The target was large ribosomal subunit protein uL11, from Archaea: MAKTTIESLVDGGRASAGPPLGPALGPLGINIGKIIEEINKKTKDFEGMKVPVKIIVDEKKNFEIVVGTPPTSSLILKELNLEKGSQKPGSEIVGDMSIEKVLKIAKMKREGMLSEDIKSNVKEVLGTCLSIGVNVDGKNPKQVIEEIDEGKYEEIIG

The starting binder was an antibody Fv: VH: QVQLVQSGAEVKKPGSSVKVSCKASGYTDGVMLISWVRQAPGQGLEYLGIIELEIDLTNYNEKFKGRVTITADKSTSTAYMELSSLRSEDTAVYYCARKDLSKKRNGEDFQVWGQGTMVTVSS VL: DVVMTQSPLSLPVTLGQPASISCRSSQSVVNSKGINLLYWFQQRPGQSPRRLIYKASNLDSGVPDRFSGSGSGTDFTLKISRVEAEDVGVYYCMQTLKKPPTFGQGTKLEIK

Residues are numbered sequentially along each chain, rather than by an antibody scheme. Every structure and outcome here came from prediction, not experiment.

The site was mostly helical. The heavy chain covered target L103, I118 and I156, hydrophobic residues flanked by the charged E100, K104 and K107, and also reached target K152, Y153 and E155. The light chain lay along the target's acidic D149, E150 and E154. Each design was built from, and compared with, the best one so far, called the template.

The first design carried light-chain S32K, which probably left the binder holding the target more tightly. Neither serine nor lysine at this CDR-L1 position made a lasting contact. Next door, light-chain K33 gained packing against target E150, while light-chain K55 lost its hydrogen bond to that residue's backbone. Extra positive charge near an acidic surface may have helped, though the contacts gave no clear explanation. S32K joined the template.

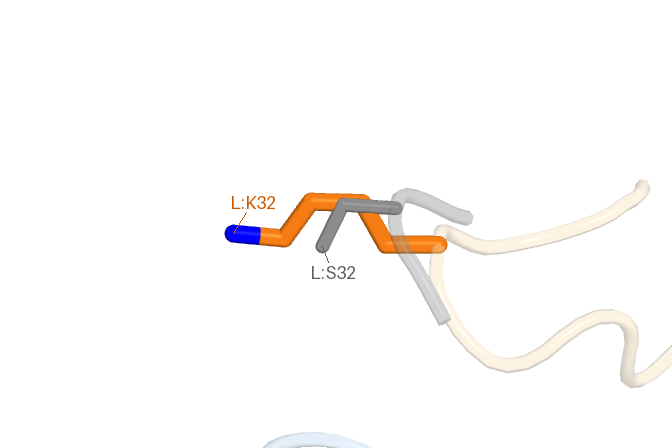
Light-chain S32K is shown with the old side chain gray and the new one orange; target residues, blue in close-ups, were too distant to draw. The close-ups each come from a single predicted structure, whose polar contacts are dashed; the description keeps to bonds found in a majority of the models.

Once light-chain P101D was introduced, binding was expected to fall far below the template's. The CDR-L3 proline had rested against target E155, and the variant could not be placed on the target with confidence. Aspartate would set one negative charge beside another and remove a ring that restrains the loop, either of which could have hurt. The proline stayed.

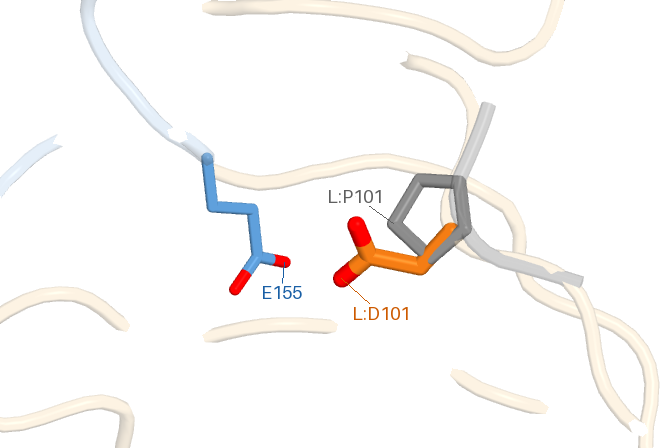
Light-chain P101D is overlaid on the template's pose beside target E155.

Under heavy-chain I55V and light-chain L37M together, predicted binding was worse. In CDR-H2, isoleucine had packed against target L103 and K104 and made a backbone hydrogen bond with K107. Valine, one carbon smaller, kept the latter two but no longer reached L103. In CDR-L1, methionine retained leucine's contact with target E154 and added G151. Other contacts formed elsewhere, while heavy-chain L101 lost its packing on target K152. Poorer hydrophobic coverage was a plausible cause, but the two replacements could not be judged separately. Neither was kept.

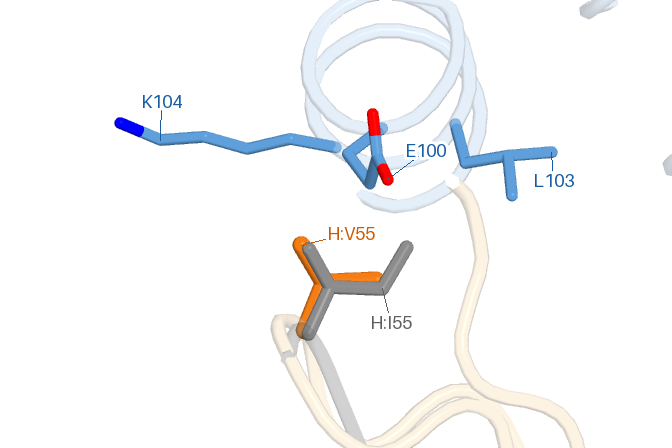
Heavy-chain I55V is shown with target E100, L103 and K104.

With heavy-chain I55D and K99V in place, modelled binding was much weaker than the template's. No reliable pose emerged. Aspartate would bring a charge against target L103, close to the acidic E100, while valine displaced a CDR-H3 lysine that had hydrogen-bonded to the backbone of target K152. Either could have been responsible, and both were dropped.

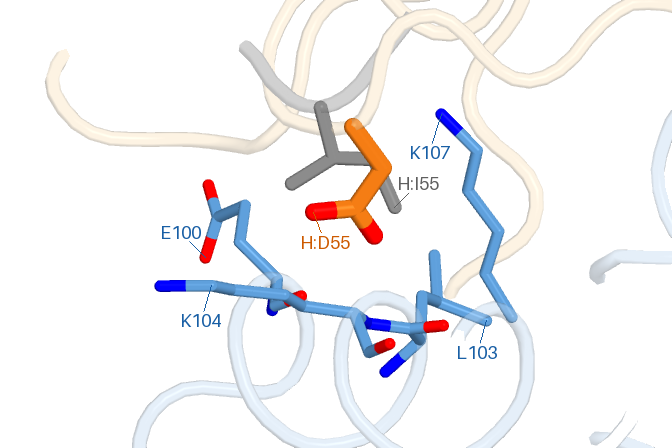
Heavy-chain I55D is overlaid on the template's pose among target E100, L103, K104 and K107.

Heavy-chain E52Y was predicted to weaken binding sharply. This CDR-H2 glutamate had sat near target E100, an unfavorable pairing of like charges. Tyrosine removed the charge, yet the complex could not be modelled confidently, perhaps because the aromatic ring was too bulky for the space. The template was unchanged.

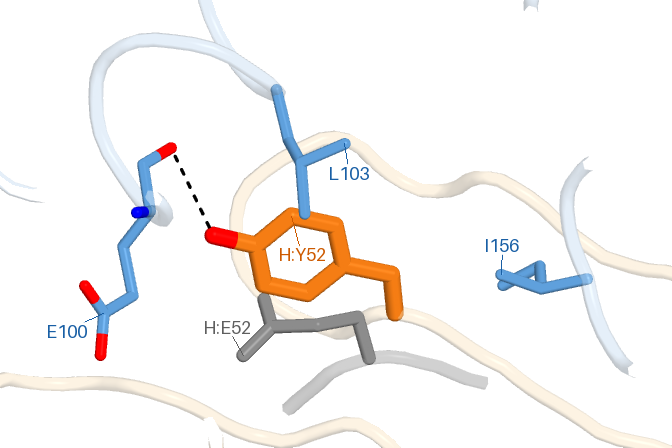
Heavy-chain E52Y is shown with target E100, L103 and I156.

Light-chain K99D probably left the binder attached far less tightly. The CDR-L3 lysine had only grazed target G158, and the variant had no trustworthy pose. So slight a contact hardly explained the loss; reversing a charge near target E154 and E155 seemed the likelier cause. The lysine stayed.

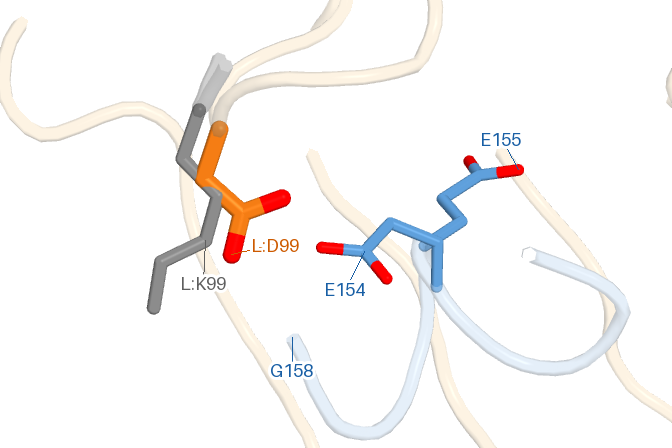
Light-chain K99D is overlaid on the template's pose near target E154, E155 and G158.

Once heavy-chain I55M was made, binding was expected to drop steeply. The variant's placement was too uncertain to show what became of isoleucine's packing on target L103 and K104. Methionine is also hydrophobic, but longer, unbranched and more flexible, which suggested that shape mattered here. The template kept isoleucine.

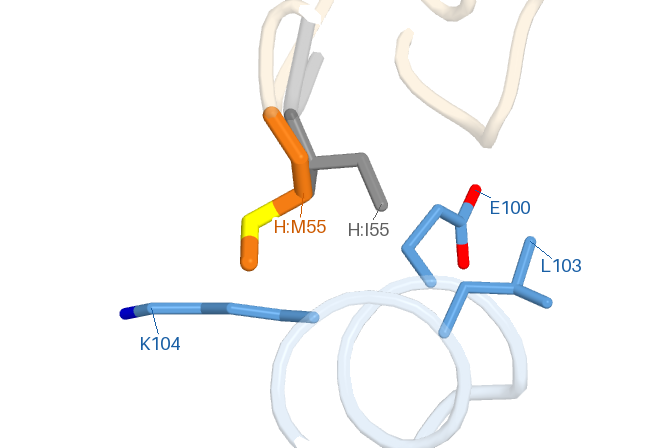
Heavy-chain I55M is overlaid on the template's pose with target E100, L103 and K104.

Under light-chain P101R, computed binding was far worse. Arginine might in principle have paired with target E155, the proline's packing partner, but no dependable complex was obtained. Since both charges had now fared badly here, proline's compact shape or its hold on the loop probably mattered more than charge. The replacement was discarded.

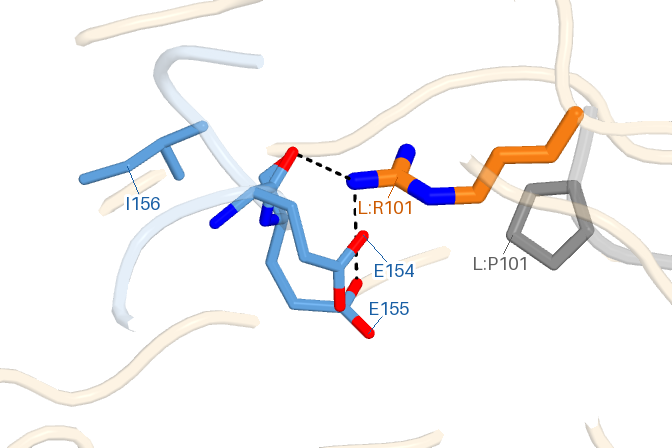
Light-chain P101R is shown with target E154, E155 and I156.

With light-chain D60A in place, predicted binding was stronger than the template's. This CDR-L2 position had no consistent target contact before or after, and the differences appeared in the heavy chain. There, E52 gained packing on target I156, N59 a hydrogen bond to that residue's backbone, and K103 a backbone hydrogen bond with target K139. Heavy-chain S35 and Y47 lost their hydrogen bonds to target E155, and heavy-chain V31 its contact with target I99. The benefit was presumably indirect, possibly from carrying less negative charge toward an acidic site. D60A joined the template.

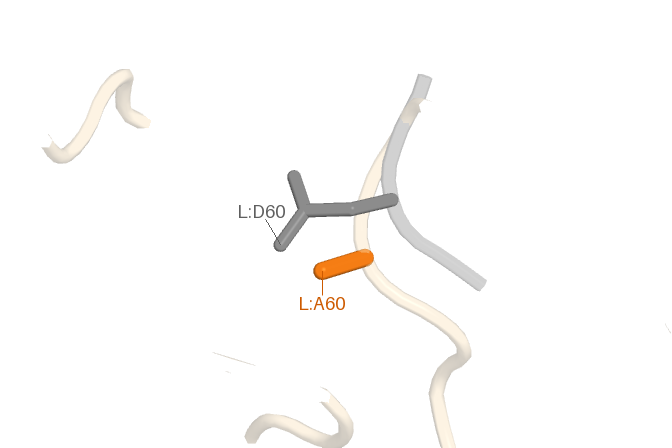
Light-chain D60A is shown with no target residue near enough to draw.

Heavy-chain G30A and E52L together were predicted to strengthen binding. In CDR-H1, alanine merely brushed target E100, as glycine had. Leucine preserved the packing on target I156 while removing the like charge beside E100. Heavy-chain I55 also came to pack on target E100, and heavy-chain D109 formed a salt bridge with target K152. Leucine may have relieved repulsion while fitting where tyrosine had not, although its contribution was not isolated from alanine's. Both replacements entered the template.

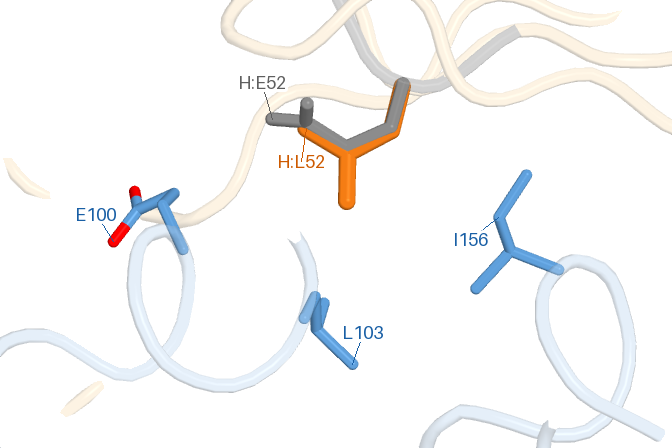
Heavy-chain E52L is shown with target E100, L103 and I156.

Heavy-chain I51L with S102T probably loosened binding greatly. The CDR-H2 isoleucine had made only glancing contact with target I156, while the CDR-H3 serine had formed a backbone hydrogen bond with target K152. Altered side-chain branching might have disturbed either loop, but without a credible pose the cause remained unresolved. Neither was retained.

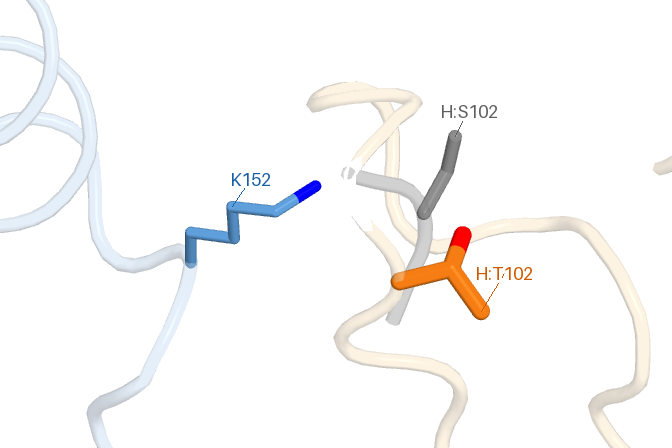
Heavy-chain S102T is overlaid on the template's pose beside target K152.

Once light-chain L97H was introduced, binding was expected to stay roughly level. Both side chains at this CDR-L3 position only skimmed target E154, which may explain the tolerance. Heavy-chain N59 lost its hydrogen bond to the backbone of target I156 without evident cost. The template kept leucine.

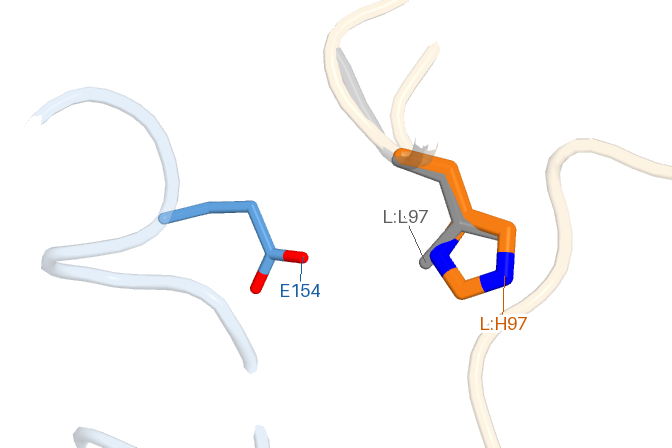
Light-chain L97H is shown beside target E154.

Under heavy-chain E54L, modelled binding was essentially unaffected. Glutamate and leucine at this CDR-H2 position both packed against target E100, so removing a negative charge was evidently not always a gain. The replacement was not carried forward.

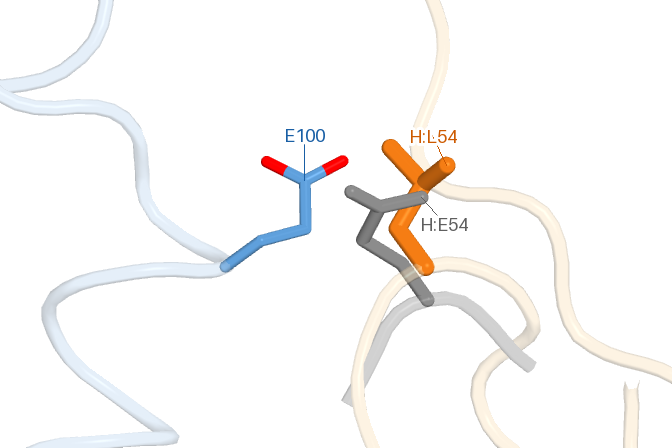
Heavy-chain E54L is shown beside target E100.

With light-chain N31K and L37K in place, predicted binding was about the same as the template's. At position 31, a hydrogen bond to the backbone of target D149 gave way to packing along target D149 to G151 and a salt bridge with E154, but the lysine also approached the positive target K119. Position 37 traded packing on target E154 for a hydrogen bond to the G151 backbone. Light-chain K33 shifted from target D149 to a salt bridge with E150, while heavy-chain N59 and D109 lost their respective bonds to target I156 and K152. Gains and losses apparently cancelled, and the template stood.

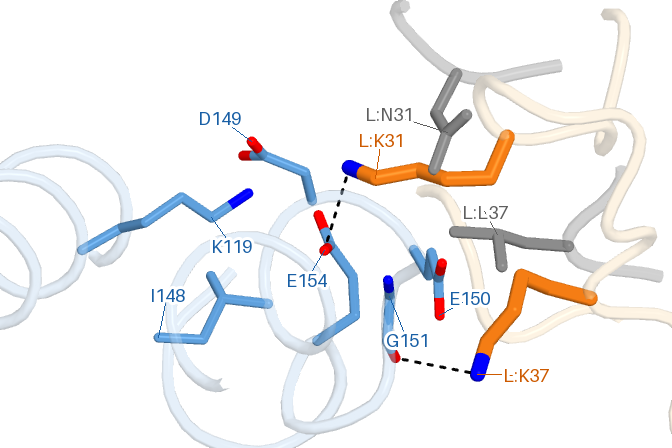
Light-chain N31K and L37K are shown with target K119, I148, D149, E150, G151 and E154.

The best design overall combined light-chain S32K and D60A with heavy-chain G30A and E52L: VH: QVQLVQSGAEVKKPGSSVKVSCKASGYTDAVMLISWVRQAPGQGLEYLGIILLEIDLTNYNEKFKGRVTITADKSTSTAYMELSSLRSEDTAVYYCARKDLSKKRNGEDFQVWGQGTMVTVSS VL: DVVMTQSPLSLPVTLGQPASISCRSSQSVVNKKGINLLYWFQQRPGQSPRRLIYKASNLASGVPDRFSGSGSGTDFTLKISRVEAEDVGVYYCMQTLKKPPTFGQGTKLEIK

It was predicted to bind far better than the starting antibody, with moderate confidence in the modelled interface.

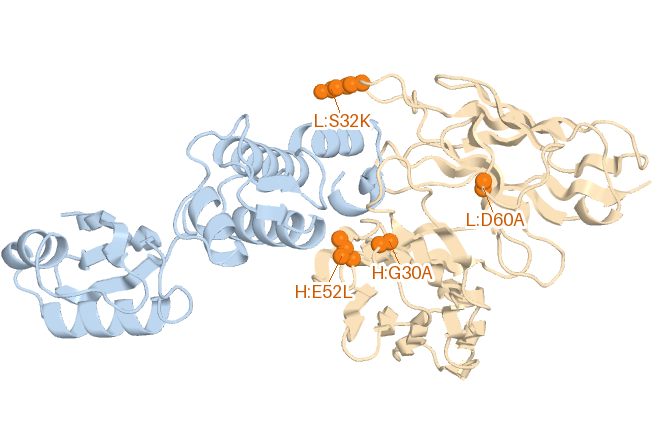
The final complex is shown with the target pale blue, the binder pale orange and the side chains changed from the start as orange spheres.

The predictions favored a hydrophobic center with polar partners around it. Heavy-chain L33, L52 and L57 covered target I156, and heavy-chain I55 met target L103, where its branched shape seemed preferred. In heavy-chain CDR-H3, K99 paired with target E155, K103 with target E100 and D137, and D109 with target K152, while L101 lay against target K152 and Y153. On the light chain, the predictions favored proline at 101, lysine at 32 and 99, and alanine over aspartate at 60. They argued against new acidic residues near target E154 and E155, either charge at light-chain 101, tyrosine at heavy-chain 52 and methionine at heavy-chain 55.